The site on this CopY family transcriptional regulator from Bacillota posed a mixed chemical problem. A binder had to cover exposed leucine, isoleucine, methionine and phenylalanine side chains while satisfying the carboxylates and backbone groups around them. All structures and binding effects described here were computed, not measured.

Target sequence: MKRLPDAEFEIMKAVWKSQPPVSTNEIIAMLDSDKHWKPQTVLTLLVRLIERDFLTSEKVGRERTYTPLITEEMYLQSETEQFLGKHYNNSLVGLVNTLYKGGDISDEDIDDLKDWLSKRE

Starting nanobody (VHH): QVQLVESGGGLVQAGGSLRLSCTASGRNIIPPAMAWFRQAPGKERDRVSAINYEGNRIWYHDSVKGRFTISRDNAKNTVYLQMNSLKPEDTAVYYCAALVLLRGPGGSLDKYWGQGTQVTVSS

Backbone model:
Amino acid sequence: MKRLPDAEFEIMKAVWKSQPPVSTNEIIAMLDSDKHWKPQTVLTLLVRLIERDFLTSEKVGRERTYTPLITEEMYLQSETEQFLGKHYNNSLVGLVNTLYKGGDISDEDIDDLKDWLSKRE
Amino acid sequence: QVQLVESGGGLVQAGGSLRLSCTASGRNIIPPAMAWFRQAPGKERDRVSAINYEGNRIWYHDSVKGRFTISRDNAKNTVYLQMNSLKPEDTAVYYCAALVLLRGPGGSLDKYWGQGTQVTVSS
């Protein structure tokens, strides 16, 4: 599967930041900062995420709760690999160069990267 | 590429047991989620059970709770479905499904299906 649509990804982020199993109301409350989320839209997107096997759900009493089947780490690993492959021909140096030329990363950021790389030897 | 192969189906008397297995094969794969579905003749395919990578988040359809147990062996990329107290209404083709992370350059995260294994429960 290619990447999630943005709206579905926002819902998955809310679920991954929660303490699953998480209720529909808890998910909606975590999304209130966007101020444009309608509850019926959230419910529709939750159904889609279940169909994708990203979530499973269970009714506990009167509430429906949701549990993720995939971790954020596993999803982002796939997203990053696809992005690098599609746009940078799998060149990490190419990505870093684009960010550096754009002024989006500092010399301090480069030094931090060098330090991280030296520790992984 | 990625293949899912089910085994363990067959004919069993009501009240009996069967154990299904499904192995995901492929180069540089991690299956973060694995699941069992079933489809009786003329019916839609229904989700039966699902399990995450660590085996600590498990789901069962209400019709099988207490009778079926899902488990997995990540060293073999294999998921199991232990089916106890089988009923004639459990008769179906059982399908393995997996959400599979292909690691490496141009990696992907896709859902794959097995070819199915027949389970028949006689009264």
């Amino acid at each position: 599967m290619k990447r999630l649509p943005d709206a579905e990804f926002e819902i998955m982020k809310a679920v991954w930041k929660s303490q699953p199993p998480v209720s529909t109301n808890e998910i909606i409350a975590m999304l209130d900062s966007d101020k444009h989320w309608k509850p019926q839209t959230v419910l529709t997107l939750l159904v889609r995420l279940i169909e994708r096997d990203f979530l499973t759900s269970e009714k506990v009493g009167r509430e429906r709760t949701y549990t993720p089947l995939i971790t954020e780490e596993m999803y982002l690993q796939s997203e990053t690999e696809q992005f690098l492959g599609k746009h940078y021909n799998n060149s990490l140096v190419g990505l870093v160069n684009t960010l550096y030329k754009g002024g989006d990363i500092s010399d301090e950021d480069i030094d931090d990267l060098k330090d991280w790389l030296s520790k992984r030897e | 590429q990625v293949q899912l192969v089910e085994s363990g189906g067959g004919l069993v008397q009501a009240g009996g047991s069967l154990r299904l297995s499904c192995t995901a094969s492929g180069r540089n794969i991690i299956p973060p989620a694995m699941a069992w579905f079933r489809q009786a003749p003329g019916k839609e395919r229904d989700r039966v059970s699902a399990i995450n990578y660590e085996g600590n988040r498990i789901w069962y359809h209400d019709s099988v709770k207490g009778r079926f147990t899902i488990s997995r062996d990540n060293a073999k990329n294999t998921v199991y479905l232990q089916m106890n107290s089988l009923k004639p209404e459990d008769t179906a083709v059982y399908y393995c499904a997996a959400l599979v992370l292909l690691r490496g350059p141009g990696g992907s995260l896709d859902k794959y299906w097995g070819q199915g294994t027949q389970v028949t429960v006689s009264s």

Numbering is sequential along each chain, with no antibody scheme. Initially, the binder's CDRs covered target Phe54, Leu69, Ile70 and Met74, while its Arg47 and Lys111 paired with target Asp53, and its Lys65 with target Glu58. Each variant was made from the best design so far, called the parent.

## Variant 1: L101W

L101W in CDR3 raised predicted affinity over the starting design and was carried forward. Leucine had rested against target Ser78. Tryptophan extended along that helix to Gln77 and Glu81 and hydrogen-bonded to Glu81, suggesting that both its broad ring and its donor group were useful.

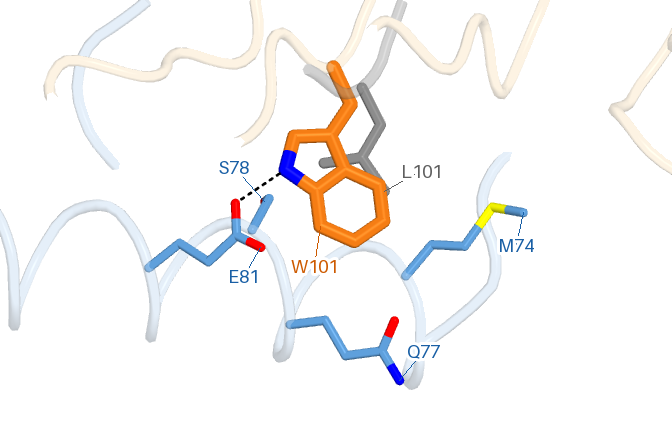
L101W beside target Met74, Gln77, Ser78 and Glu81, with the old side chain gray, the new one orange and target residues blue. Each close-up shows one of several predicted models, with close polar atoms joined by dashes; only those that persist from model to model count as bonds in the text.

## Variant 2: W101Y

The binder bearing W101Y fell far short of the parent in the model. No reliable pose emerged to compare with tryptophan's contacts on target Gln77, Ser78 and Glu81. Tyrosine is also an aromatic donor, so the indole's size or geometry probably mattered.

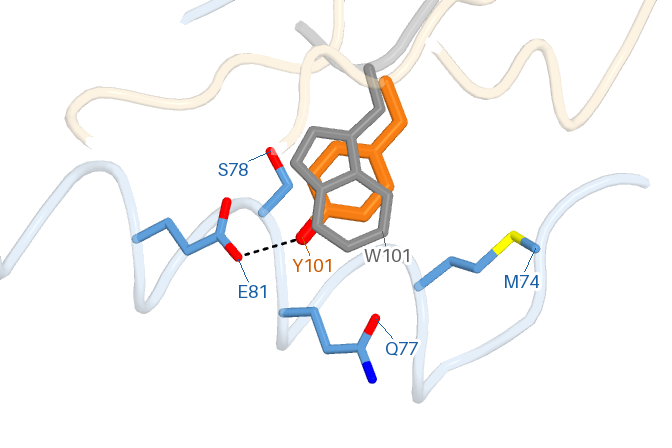
W101Y with target Met74, Gln77, Ser78 and Glu81.

## Variant 3: P32L

When P32L was applied in CDR1, predicted binding stayed about flat. Leucine covered target Ile70 and Met74 as proline had, while binder Leu99 and Leu109 lost contact with Ile70. Either nonpolar residue seemed adequate, and proline stayed.

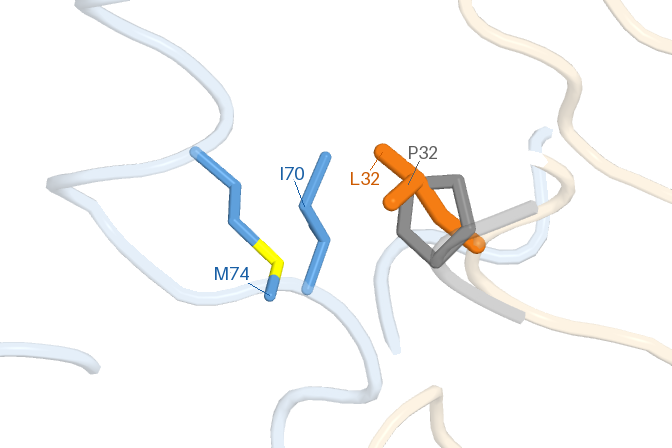
P32L with target Ile70 and Met74.

## Variant 4: P105Y

According to the model, P105Y in CDR3 likely diminished binding. Tyrosine kept proline's contact with target Asn90, but binder Leu109 came away from target Tyr75. Proline's rigidity may have helped position the rest of the loop.

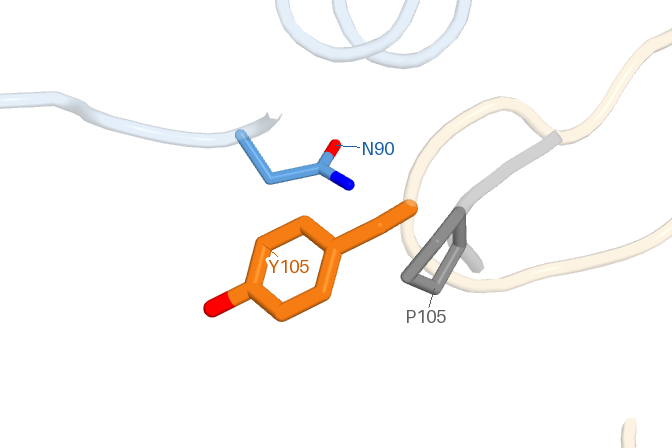
P105Y beside target Asn90.

## Variant 5: Y53M

Carrying Y53M in CDR2, the binder was predicted to bind far worse than the parent. Tyrosine had lain against target Met74, which methionine only grazed, and binder Leu109 lost target Ile70. New contacts from binder Arg57 to target Pro20 and binder Trp59 to target Ser57 apparently could not replace the ring's flat packing surface.

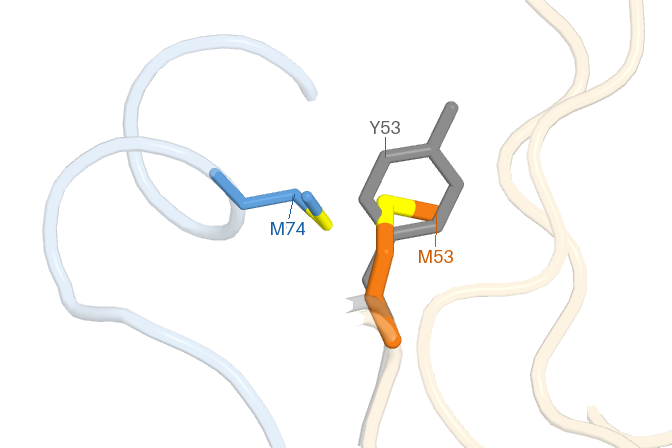
Y53M beside target Met74.

## Variant 6: P105A

Relative to the parent, P105A lowered computed affinity. Alanine gave up target Asn90 and only brushed Glu81. The backbone of binder Gly107 gained a hydrogen bond to target Gln82, but Trp101 lost its packing against target Glu81, and Leu109 against target Ile70 and Tyr75. Both replacements for proline thus disturbed Leu109, consistent with a role in shaping the loop.

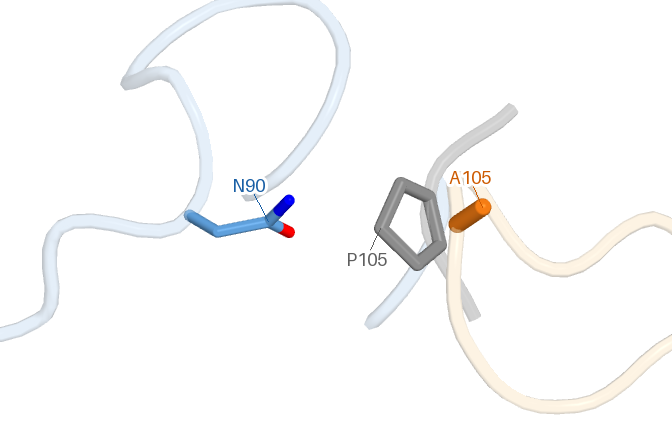
P105A with target Asn90.

## Variant 7: W101N

The binder bearing W101N underperformed the parent by a wide computed margin. It could not be placed reliably on the target. Asparagine can donate hydrogen bonds but, like tyrosine, probably could not reproduce tryptophan's fit across target Gln77, Ser78 and Glu81.

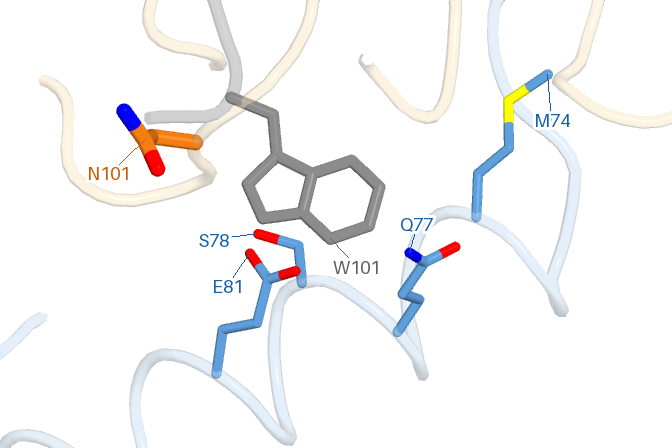
W101N with target Met74, Gln77, Ser78 and Glu81.

## Variant 8: G104W

With G104W applied in CDR3, modelled binding hardly moved. Tryptophan preserved glycine's backbone hydrogen bond to target Glu81, added packing against Glu81, Leu84 and Asn90, and hydrogen-bonded to Asn90. The contacts did not explain the lack of gain, and glycine stayed.

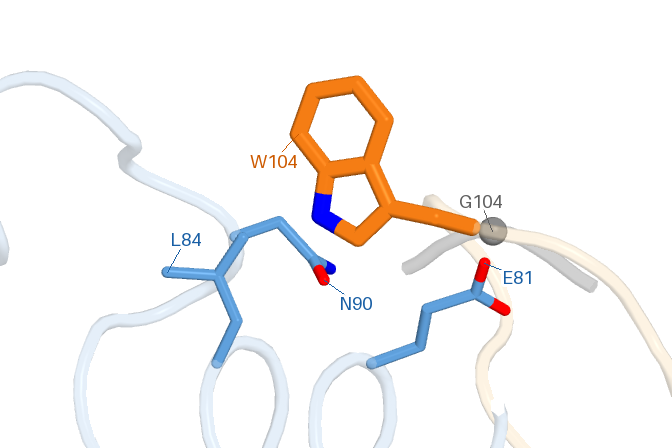
G104W with target Glu81, Leu84 and Asn90.

## Variant 9: L109I

The model suggested that L109I in CDR3 had little effect on binding. Isoleucine kept leucine's contacts with target Ile70, Tyr75 and Ser78 but lost Met1. This largely nonpolar patch seemed to accept either branching pattern, and leucine was retained.

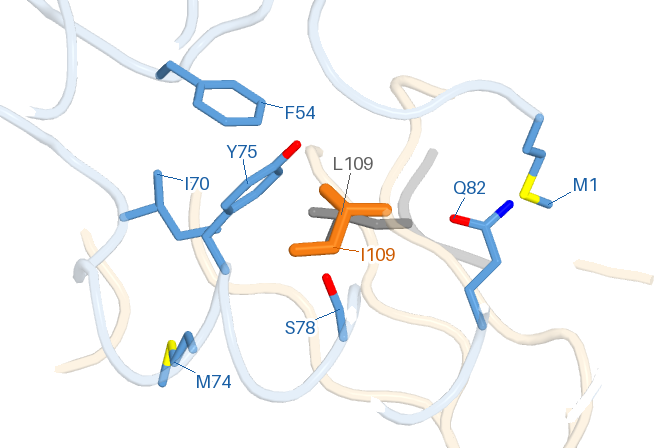
L109I among target Met1, Phe54, Ile70, Met74, Tyr75, Ser78 and Gln82.

## Variant 10: D110Y

Carrying D110Y in CDR3, the binder was expected to bind much worse than the parent. Aspartate had lain against target Met1 and hydrogen-bonded to its backbone, whereas the variant had no dependable pose. A compact carboxylate probably suited the target's amino terminus better than a bulky ring.

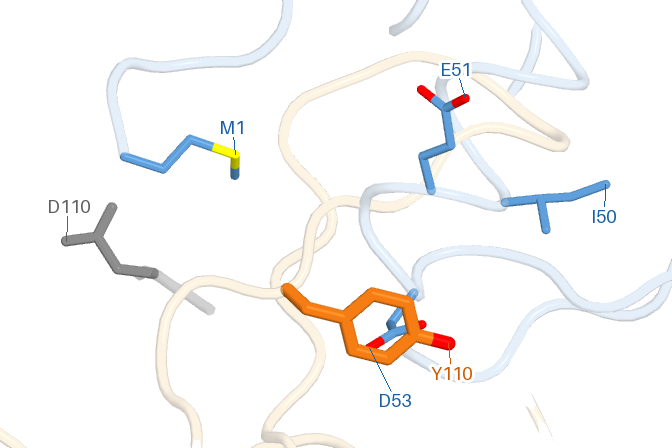
D110Y laid onto the parent's pose, with target Met1, Ile50, Glu51 and Asp53.

## Variant 11: A33T

Against the parent, A33T in CDR1 sharply lowered predicted affinity. Alanine had sat against target Leu69, and threonine left the binding mode uncertain. There may have been no room for a branched, partly polar side chain.

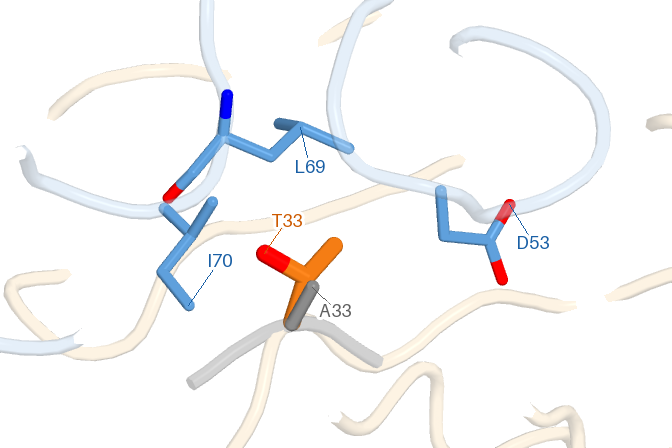
A33T laid onto the parent's pose, with target Asp53, Leu69 and Ile70.

## Variant 12: S108N

The binder bearing S108N in CDR3 performed like the parent in the model. Serine had only skimmed target Met1 and Gln82, while asparagine hydrogen-bonded to the Met1 backbone. That bond may merely have replaced one to water, and the substitution was not kept.

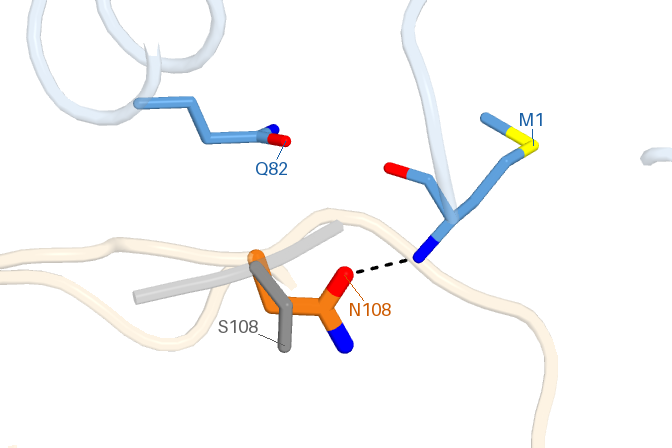
S108N with target Met1 and Gln82.

## Variant 13: R103M

When R103M was applied in CDR3, predicted binding dropped steeply. Arginine had formed a salt bridge with target Glu81, and the variant gave no trustworthy complex. Methionine is long but neutral, which pointed to the lost charge as a cause.

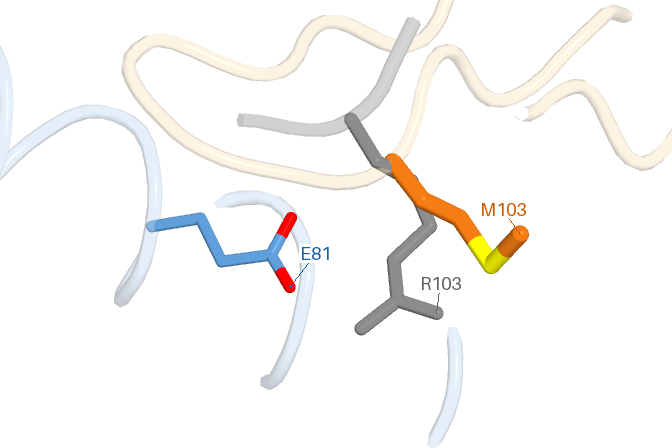
R103M beside target Glu81.

## Variant 14: I51T

By the model's account, I51T in CDR2 likely left binding unchanged. Both residues made only glancing contact with target Leu69, so this side chain probably contributed little to the interface. Isoleucine stayed.

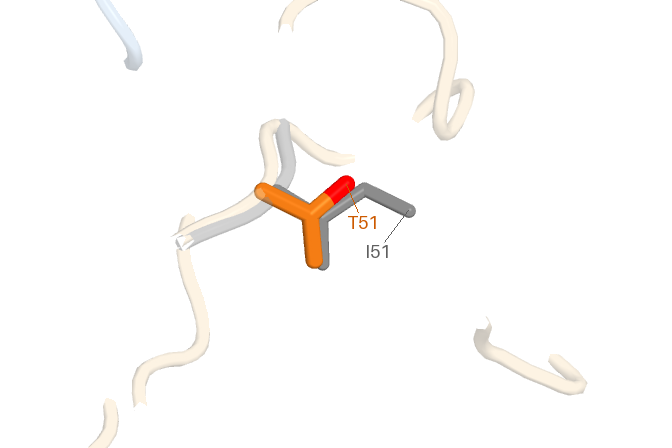
I51T, with no target residue close enough to be drawn.

## Variant 15: I30Q

Carrying I30Q in CDR1, the binder was predicted to bind far worse than the parent. Isoleucine had scarcely reached target Met74, yet glutamine left no credible pose. So slight a contact did not explain the loss, although isoleucine may have supported the loop's shape.

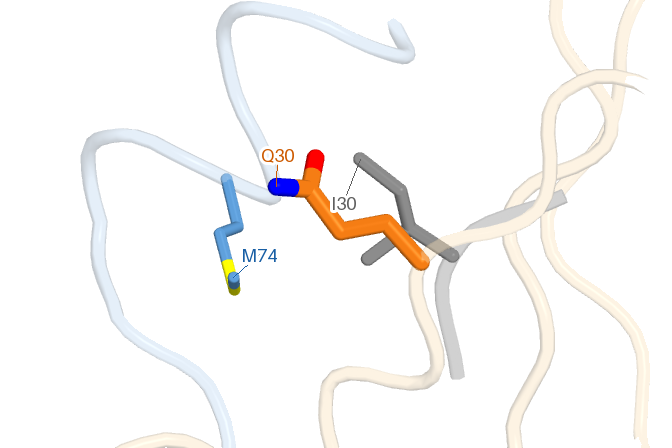
I30Q with target Met74.

## Variant 16: R57Y

Compared with the parent, R57Y in CDR2 raised computed affinity and was carried forward alongside L101W. Arginine had contacted target Thr67 and Pro68, hydrogen-bonding to the Pro68 backbone. Tyrosine instead lay across target Thr56, Thr67 and Leu69 and hydrogen-bonded to Thr56, while binder Ala50 gained contact with Leu69. A ring tipped with a hydroxyl plausibly suited this uncharged, partly polar surface.

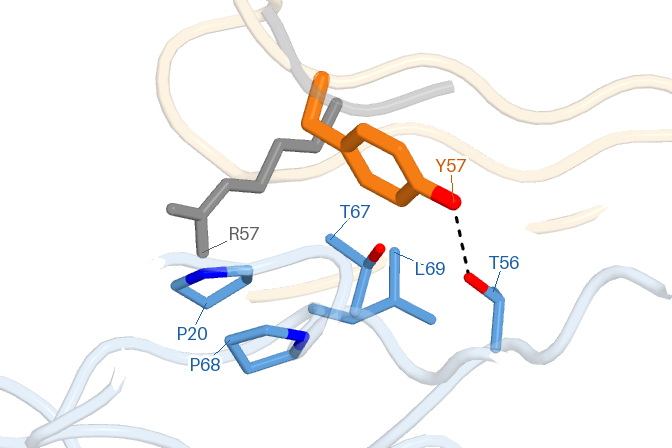
R57Y with target Pro20, Thr56, Thr67, Pro68 and Leu69.

## Variant 17: R103P

The binder bearing R103P greatly underperformed the new parent in the model. As with methionine, the charge that paired with target Glu81 was removed and no reliable pose was found. Proline may also have strained the loop.

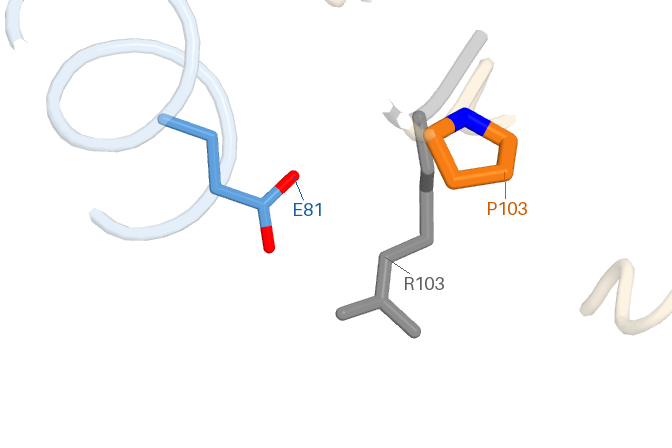
R103P beside target Glu81.

## Variant 18: N52R

When N52R was applied in CDR2, predicted binding went up, and the substitution was kept. Asparagine had rested against target Leu69, whereas arginine reached Thr71 and hydrogen-bonded to the Pro68 backbone. Its length may have let it take over the role vacated by binder Arg57. Binder Ile30 and Trp101 also settled against target Met74, although Leu109 lost target Ile70.

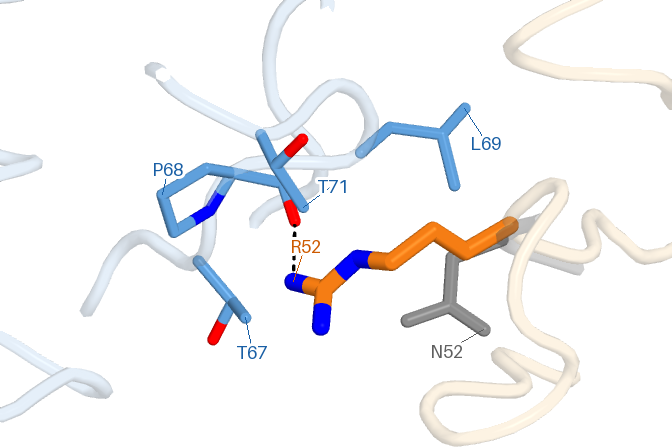
N52R with target Thr67, Pro68, Leu69 and Thr71.

## The resulting design

The best design, L101W+R57Y+N52R, was predicted to bind far better than the start, with a confidently modelled interface.

Final sequence: QVQLVESGGGLVQAGGSLRLSCTASGRNIIPPAMAWFRQAPGKERDRVSAIRYEGNYIWYHDSVKGRFTISRDNAKNTVYLQMNSLKPEDTAVYYCAALVWLRGPGGSLDKYWGQGTQVTVSS

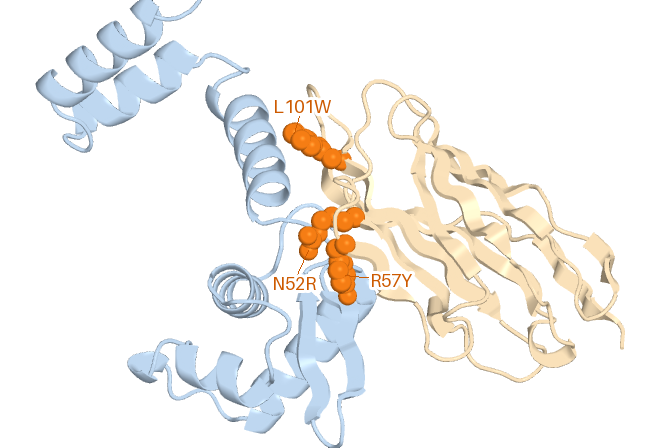
The final complex, with the target pale blue, the binder pale orange and side chains that differ from the start as orange spheres.

## What the predictions favored

Along the target helix from Met74 to Glu81, the predictions favored tryptophan at binder position 101 and a positive arginine at 103, both engaging Glu81. Target Met74 was best covered with aromatic Tyr53 and nonpolar residues at binder positions 30 and 32. Around target Thr56 and Thr67 to Thr71, the preferred binder residues were a small Ala33, a hydrogen-bonding ring at 57 and a long donor at 52. Binder Asp110 held target Met1, while the salt bridges from binder Arg47, Lys65 and Lys111 persisted but were never tested.

The predictions argued against shrinking binder Trp101, neutralizing Arg103, removing the Tyr53 ring, enlarging Ala33 or Asp110, making Ile30 polar or replacing Pro105. Binder positions 32, 51, 104, 108 and 109 tolerated the substitutions tried, but added contacts at 104 and 108 brought no predicted gain.